# A minibinder on the surface of methylated-DNA--[protein]-cysteine S-methyltransferase

The surface covered by this binder lay near the start of the target's chain, where a loop ran into a helix beginning with proline and phenylalanine. Beside it, a second loop presented an arginine and an asparagine. The target was methylated-DNA--[protein]-cysteine S-methyltransferase, possibly a single domain of it, and its partner was a 92-residue minibinder.

Target sequence: MSDVPEGTPFQMAVWAELLRIPRGEVRTYTQIAAAIGRPNATRAVANACGANPDAPRVPCHRVVRSDGGLGGYSGPGGIATKRRMLREEGADID

Starting binder: MYLKYKLDLDLKNKKVRYYALYFDKKKGEIIEVEADFDLKIEGDKAILKLISANRKLSDNFLADIEFQASQQLKKLGIDVKDVEVIPDYKIN

Co-folded model of the target and the binder:
């Protein structure tokens, strides 16, 4: 069982979905929004990912844009760190 | 820090009340959020029109209000496609 950080119920629902993403896989922000029953809340999902207080244990780096872009990463090193982590995990990006 | 949050949806009277206690680490203080809404269901969309709030509702709280309202409506057998908050900010 994963230990979801404290936040609003919406934030916790997003972070719980992130914890279900296996190493080496990615999901899109749109897929996360649909999974929590809020398919029209993609931007709010992205904001919740950015508010993640426990990266990389809660793997917000495993969420990318549906157009293939990485989106953002609020952890140290920004998007470069996100790209490196995904490559190290064997994720099929680019 | 732990927060208290609660959304009460009264389908009969078409009212929604949101209450939250939040510790803002940036400000070093506890923030209390209270908001009341009128509920209107139009087709497969629920609209929450702000009646009053004790402070401006951040995007974080707006997203949470929409999420919890959607979940409570679903538990009542109302499976809406979208929930939208209309924040007409009056702080009294």
């Amino acid at each position: 069982m994963s230990d979801v950080p404290e936040g609003t119920p919406f934030q916790m629902a997003v972070w719980a979905e992130l914890l279900r993403i296996p190493r080496g896989e990615v999901r899109t922000y749109t897929q996360i929004a649909a999974a929590i029953g809020r398919p029209n809340a993609t931007r709010a999902v992205a904001n919740a990912c950015g508010a993640n207080p426990d990266a990389p244990r809660v793997p917000c780096h495993r969420v990318v844009r549906s157009d293939g872009g990485l989106g953002g990463y609020s952890g140290p090193g920004g998007i470069a760190t996100k790209r490196r982590m995904l490559r190290e995990e064997g994720a099929d990006i680019d | 820090m732990y927060l208290k949050y609660k959304l009460d949806l009264d389908l009969k009277n078409k009212k929604v009340r949101y209450y939250a206690l939040y510790f803002d680490k940036k400000k070093g203080e506890i923030i209390e959020v209270e908001a009341d809404f009128d509920l209107k269901i139009e087709g497969d969309k629920a609209i929450l029109k702000l009646i009053s709030a004790n402070r401006k509702l951040s995007d974080n709280f707006l997203a949470d209000i929409e999420f919890q309202a959607s979940q409570q409506l679903k538990k009542l057998g109302i499976d809406v496609k979208d929930v939208e908050v209309i924040p007409d900010y009056k702080i009294n």

All structures and outcomes described here were predicted by computation, and none was checked by experiment.

The binder's first helix faced the target with Asn60, Ala63, Asp64, Glu66, Phe67 and Gln68. Its first strand added Tyr2 and Tyr5, and its fifth strand added Asp82. In each round a script made one or more swaps in the running best, and these were carried forward only if the variant outperformed it.

## The patch around the target's Pro9 and Phe10

Round 1 combined Y5K, D64Y and S70E, and the variant was far inferior to the starting design by the score. The binder's Tyr5 had rested against the target's Pro9, while Asp64 had lain along target residues Thr8 to Phe10 and hydrogen-bonded to the Phe10 backbone. Ser70, further along the binder's helix, had only grazed the target. The variant could not be placed reliably, and no swap could be blamed individually.

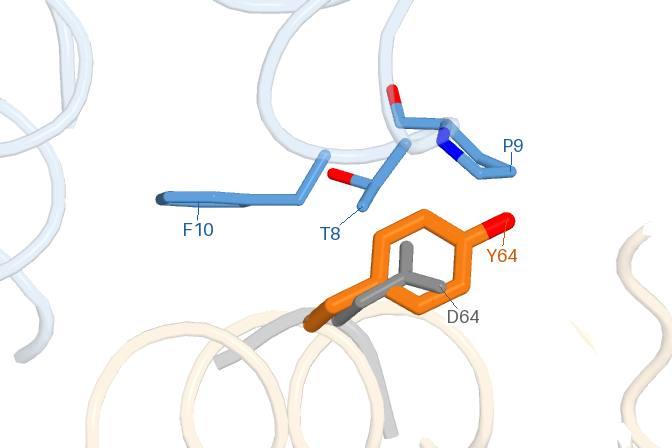
D64Y is overlaid on the earlier pose, with the old side chain gray, the new one orange and the target's Thr8, Pro9 and Phe10 blue. Only one of the repeated predictions is pictured each time, with dashes for its possible hydrogen bonds; only those that persist from model to model count as bonds in the text.

In round 2, F67L, K81S and V83W together underperformed badly in silico. The binder's Phe67 had nestled among the target's Pro9, Phe10, Ala13 and Arg38, whereas its loop residue Lys81 and strand residue Val83 had made only glancing contact. No dependable complex emerged. Loss of the central ring was a plausible cause, although the bulky tryptophan could also have interfered.

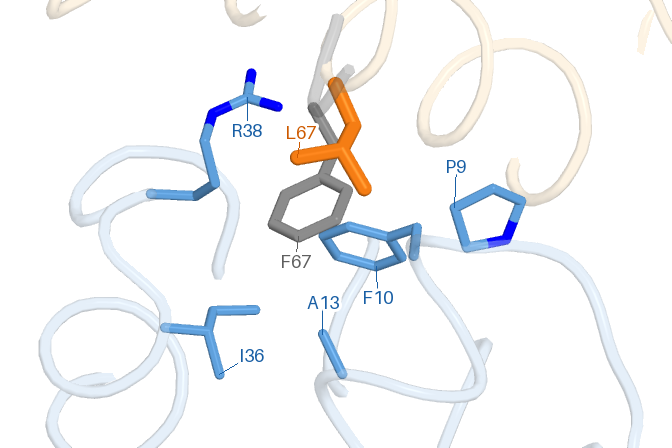
F67L is shown among the target's Pro9, Phe10, Ala13, Ile36 and Arg38.

Round 3 brought F67G, S70Y and V83Y, a set predicted to be very harmful. Glycine removed the side chain at binder position 67 altogether, and it also tends to destabilize helices. Tyrosines at two positions that had merely brushed the target's Arg38 did not compensate, and the binding mode became uncertain.

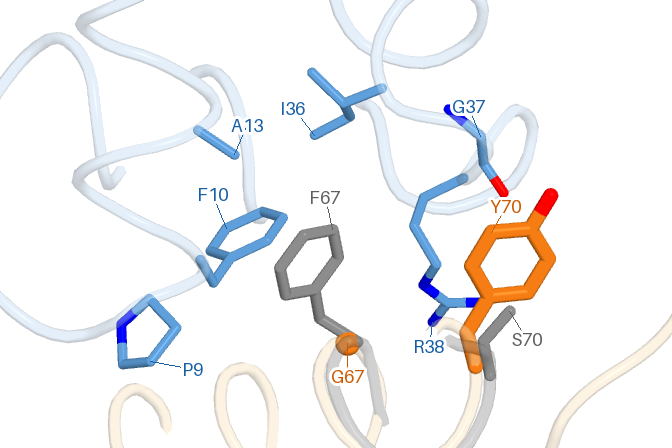
F67G and S70Y are overlaid on the earlier pose near the target's Pro9, Phe10, Gly37 and Arg38.

Y5G, A63Y and E66Q made the round 4 variant much inferior by the score. The binder's Tyr63 kept alanine's contact with the target's Phe10 and reached Ala44 and Asn47, and the binder's Tyr2 also gained contacts. However, Gly5 no longer held the target's Pro9, and neutral Gln66 gave up the salt bridge to the target's Arg38. The binder also lost its Asp82 bridge to that arginine and its Asn60 hydrogen bond to the target's Gln11. The added packing apparently did not repay these losses.

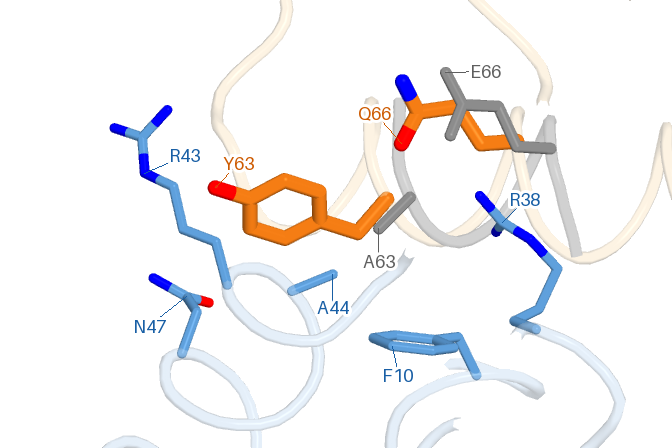
A63Y and E66Q appear with the target's Phe10, Arg38, Arg43, Ala44 and Asn47.

Round 5 tried M1L, Y5R and S70A, which underperformed by a wide margin in silico. The binder's Met1 and Ser70 had scarcely met the target, so suspicion fell on the loss of Tyr5, whose ring suited the target's Pro9. The variant had no trustworthy placement, and that explanation remained a guess.

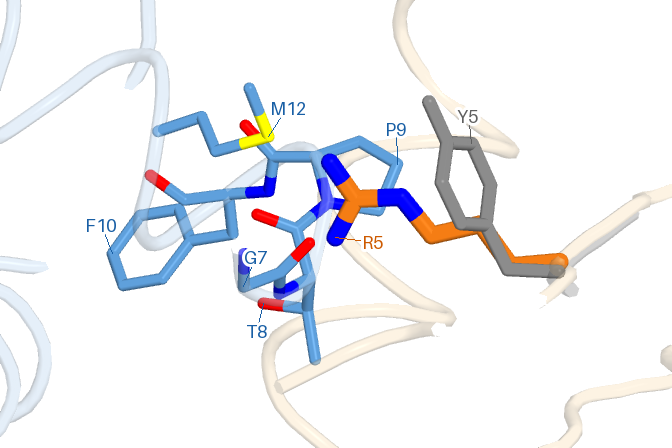
Y5R is overlaid on the earlier pose beside the target's Gly7, Thr8, Pro9, Phe10 and Met12.

The round 6 swaps, A63D, D64E and F67Y, were predicted to be strongly harmful. The binder's Asp63 gained a hydrogen bond to the target's Asn47, and Glu64 bonded to the target's Thr8 while keeping the bond to the Phe10 backbone. Yet Tyr67 lost phenylalanine's contact with the target's Ala13, Gln68 left the target's Pro9, and the binder's Asp82 salt bridge broke. Slightly larger side chains may have been enough to unsettle a closely fitted helix.

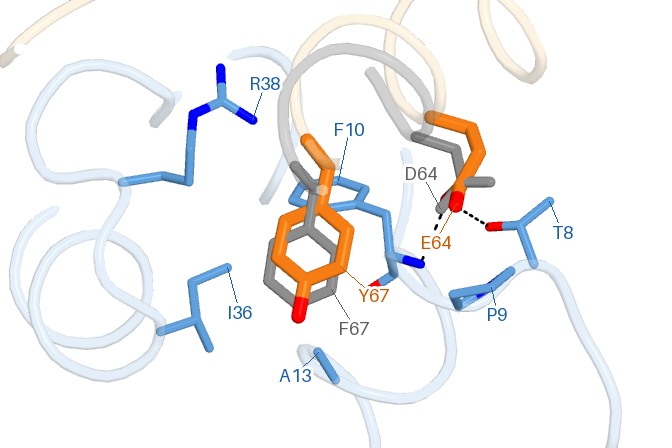
F67Y and D64E are shown with the target's Thr8, Pro9, Phe10, Ala13 and Arg38.

## Around the target's Arg38

Round 7 introduced E66D, D82S and V83Q, and the result was inferior by the score to the starting design, still the running best. The shorter Asp66 preserved the salt bridge to the target's Arg38, and the binder's Ser70 added a hydrogen bond to it. Gln83 stayed marginal, while Ser82 lost aspartate's hold on the target's Arg38 and Asn40. The arginine was thus left with only one acidic partner, a likely cost.

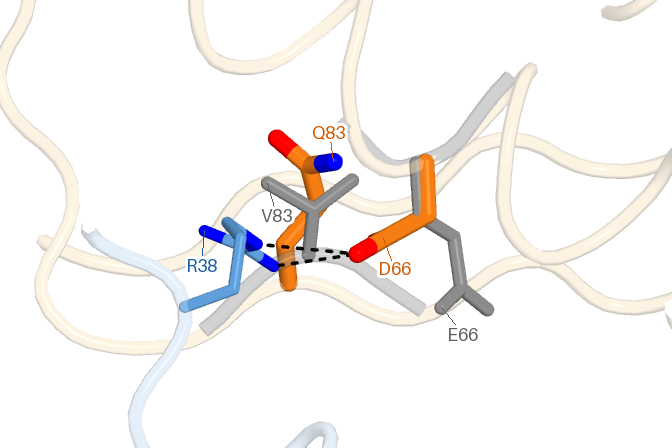
E66D and V83Q appear beside the target's Arg38.

E66W, alone in round 8, underperformed severely in silico. A large neutral ring replaced the carboxylate that had paired with the target's Arg38, and the binder no longer settled into a credible pose. Tryptophan can stack against arginine, but here that seemed no substitute for an opposite charge.

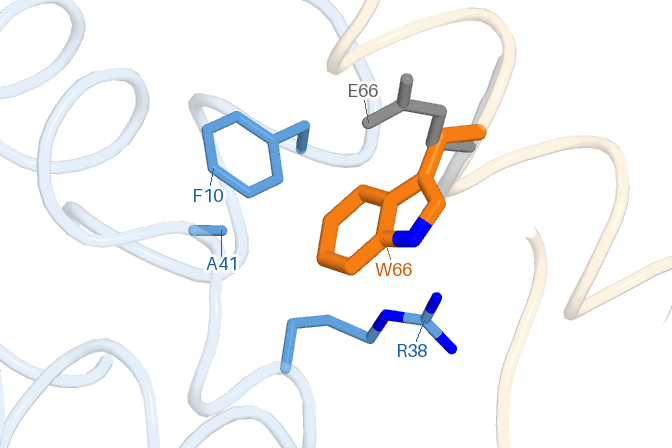
E66W is shown with the target's Phe10, Arg38 and Ala41.

Round 9 isolated D82S, which was predicted to be harmful. Short, uncharged serine kept neither the salt bridge to the target's Arg38 nor the contact with its Asn40, though the binder's Tyr5 picked up the target's Gly7. The penalty suggested that the strand's acid was useful even with the binder's Glu66 present, and that its removal had contributed to round 7.

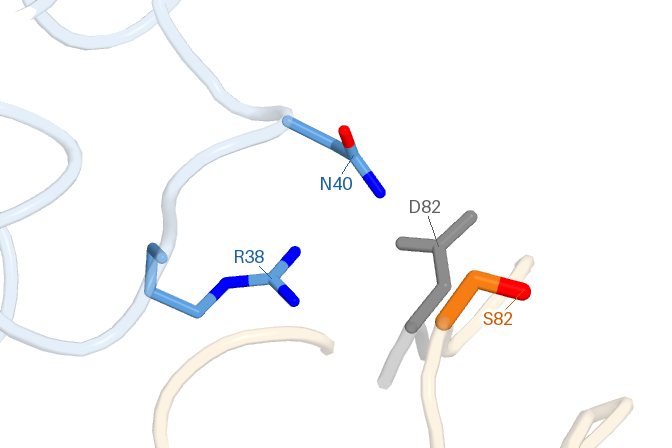
D82S appears next to the target's Arg38 and Asn40.

## Along the binder's helix

With A63Y, S70L and K81T, round 10 was far inferior by the score. The binder's Tyr63 again spread across the target's Phe10, Ala44 and Asn47, while Leu70 remained peripheral and Thr81 lost lysine's faint contact with the target's Asn40. As in round 4, the bond from the binder's Asn60 to the target's Gln11 vanished. Tyrosine may have nudged that end of the helix, but it was never tested alone.

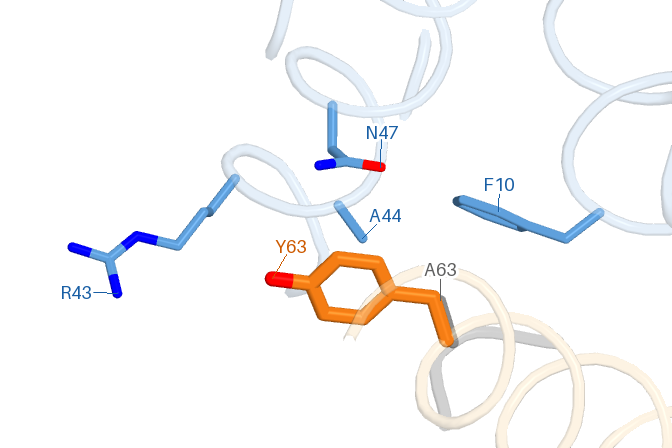
A63Y is shown against the target's Phe10, Arg43, Ala44 and Asn47.

Round 11 joined A63F, D64Y and Q68M and was predicted to be highly harmful. The original residues had all lain against the target's Pro9 or Phe10, and no convincing arrangement survived their replacement. The new rings may have crowded this face, and D64Y also removed the carboxylate suited to the target's backbone.

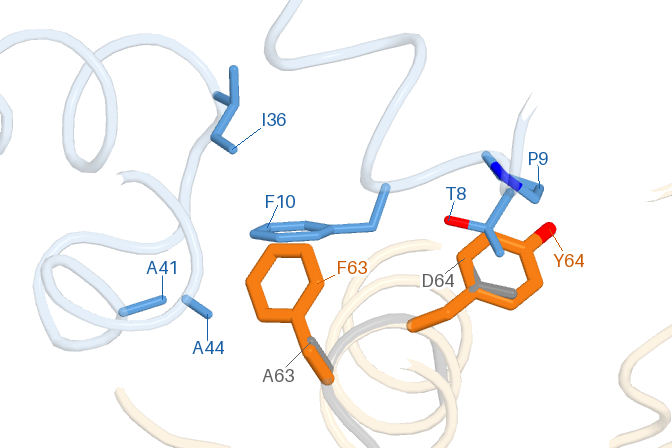
D64Y and A63F are overlaid on the earlier pose near the target's Thr8, Pro9, Phe10 and Ala44.

In round 12, E66Y greatly underperformed the running best in silico. Like tryptophan, tyrosine could not form glutamate's salt bridge with the target's Arg38, and the binder's position became indeterminate. Of the replacements tried at this site, only aspartate had preserved the bridge, which pointed to a need for negative charge.

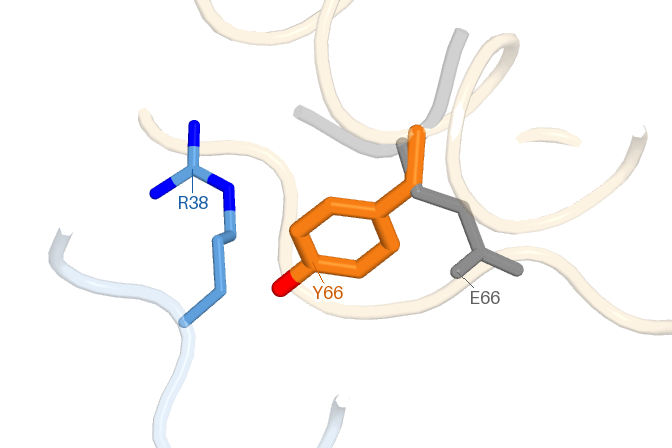
E66Y appears alongside the target's Arg38.

## The flanking strands

Round 13 tested M1Q, which was superior by the score and was carried into the new running best. Glutamine, like methionine, only skimmed the target's Glu6. Further along the first strand, however, the binder's Leu3 now met that glutamate and its Tyr5 met the target's Gly7. A polar residue may have suited the chain end better, although its own contacts did not explain the gain.

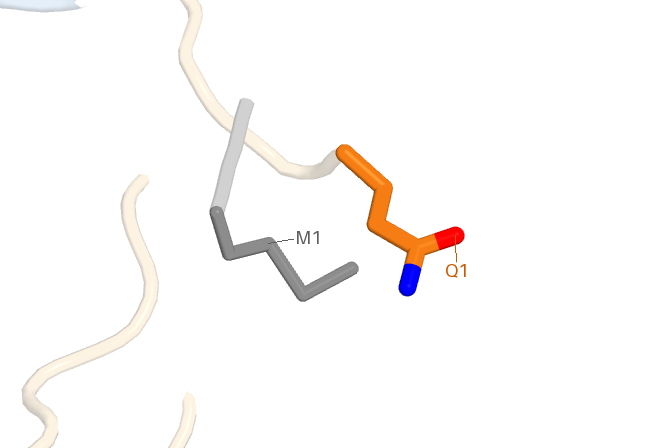
M1Q is shown with the old binder laid onto the new pose and no target residue near enough to draw.

V83Q followed in round 14 and was predicted to be very harmful. Both side chains had little direct contact with the target's Arg38, but the binder's neighbouring Asp82 lost its salt bridge to that arginine and gained a hydrogen bond to the target's Asn40. The exchange probably mattered, yet it did not explain the size of the penalty: round 7 had included V83Q, lacked the same bridge and cost less.

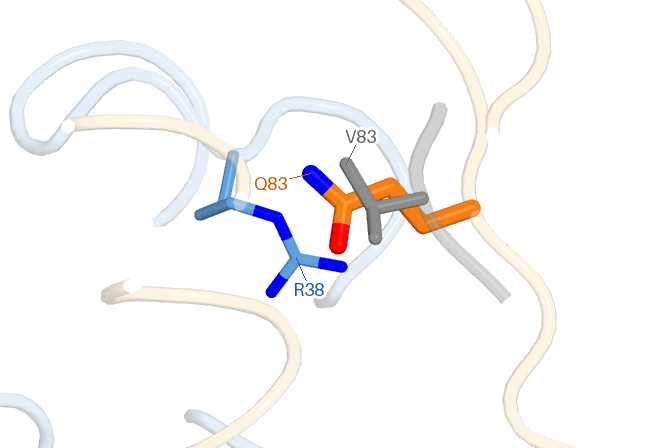
V83Q is shown near the target's Arg38.

## The target's first loop and helix

Round 15 made the swap D64E, and the variant underperformed heavily in silico. Glutamate kept the charge and hydrogen-bonded to the target's Thr8, but lost aspartate's bond to the Phe10 backbone. The binder's Asn60 also released the target's Gln11, and the first strand's contacts rearranged. A new salt bridge from the binder's Asp59 to the target's Arg43 did not make up the difference. Since Glu64 had kept the backbone bond in round 6, the extra length probably disturbed the wider fit as well.

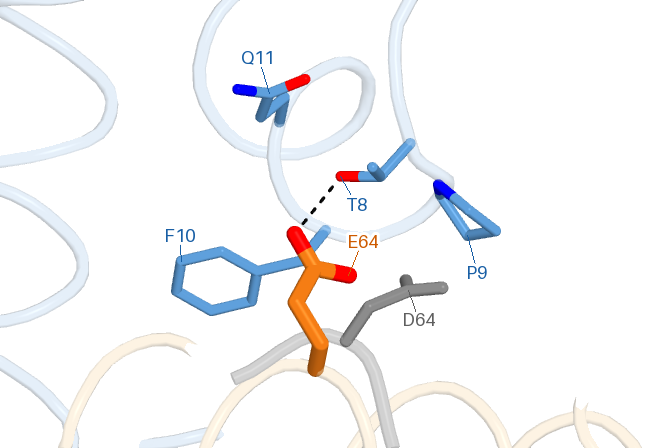
D64E appears with the target's Thr8, Pro9, Phe10 and Gln11.

D64Q, in round 16, was likewise far inferior by the score. Glutamine also bonded to the target's Thr8 in place of the Phe10 backbone, the binder's Asn60 lost its hydrogen bond, and the whole binder shifted. Backbone amides at the start of a helix often welcome a carboxylate, and aspartate seemed to offer one at a suitable distance.

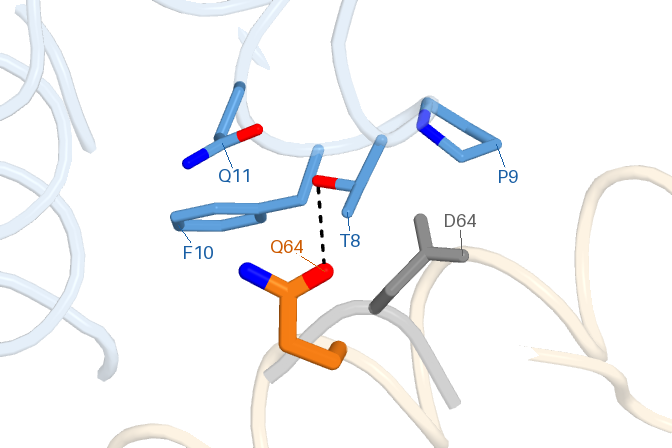
D64Q is shown beside the target's Thr8, Pro9, Phe10 and Gln11.

Round 17 applied F67L by itself, a swap predicted to be severely harmful. Without the ring that had spanned the target's Pro9, Phe10, Ala13 and Arg38, no reliable complex was found. Leucine is hydrophobic too, so the site appeared to need phenylalanine's size and flat shape. This swap alone might have accounted for round 2.

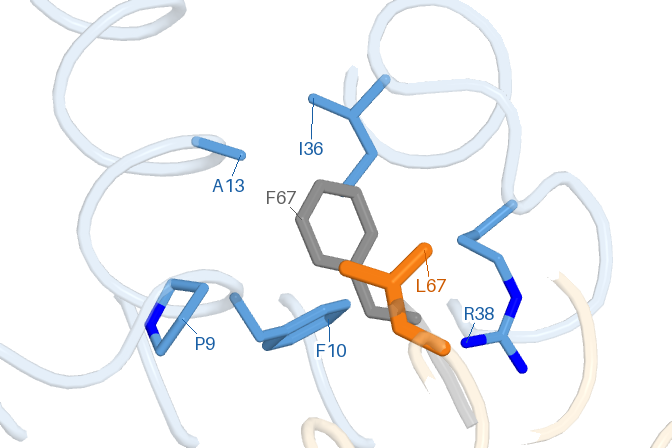
F67L appears amid the target's Pro9, Phe10, Ala13, Ile36 and Arg38.

Round 18 combined L3Y, A20I and F37L, which outperformed the running best in silico and were kept. Tyr3 gave up leucine's contact with the target's Glu6, and positions 20 and 37, on the binder's second and third strands, had no lasting contact before or after. The binder's Tyr2 now lay along the target's Glu6, Gly7 and Thr8, while its Tyr5 withdrew from the latter two. Repacking within the binder may have repositioned the first strand, but no single swap could be credited.

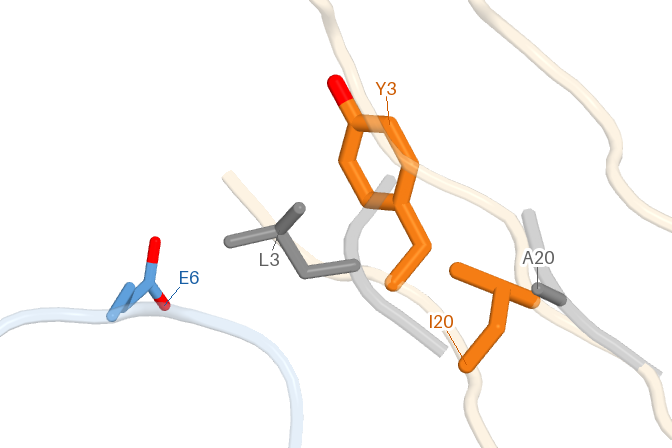
L3Y and A20I are shown with the target's Glu6.

## The whole interface and what the target wanted

The best design overall came from round 18 and carried M1Q, L3Y, A20I and F37L. It was superior to the start by the score, and its interface was predicted with confidence.

Final binder: QYYKYKLDLDLKNKKVRYYILYFDKKKGEIIEVEADLDLKIEGDKAILKLISANRKLSDNFLADIEFQASQQLKKLGIDVKDVEVIPDYKIN

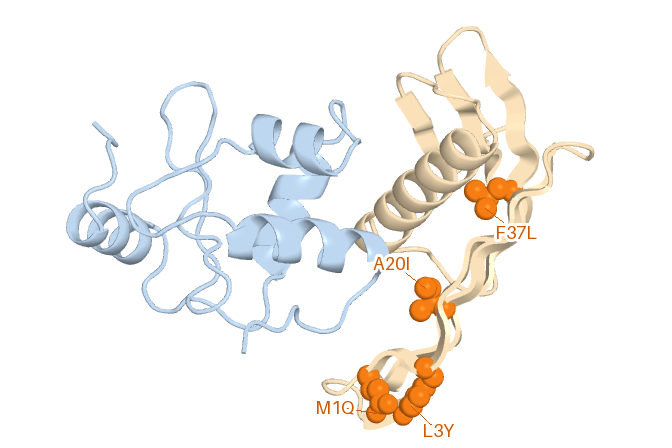
The final complex is shown with the target pale blue, the binder pale orange and the side chains that differ from the start as orange spheres.

The predictions favored a binder helix with phenylalanine at position 67, set among the target's Pro9, Phe10, Ala13 and Arg38, and a short aspartate at 64, bonded to the target's Phe10 backbone. They also favored acids at both 66 and 82 to pair with the target's Arg38, which the backbone of the binder's Val83 engaged as well in the final model. Around this core, the best design kept a small Ala63 against the target's Phe10, Asn60 bonded to the target's Gln11, and tyrosines at 2 and 5 over the target's first loop and helix.

The changes to avoid, by the same predictions, were longer side chains at binder position 64, aromatic rings at 66, leucine at 67, loss of the acid at 82 and glutamine at 83. Larger residues at 63 and replacements of Tyr5 were also suspect, though tried only in combination. The favored swaps lay at the chain end and in strand positions with little or no target contact, and left the central side chains in place.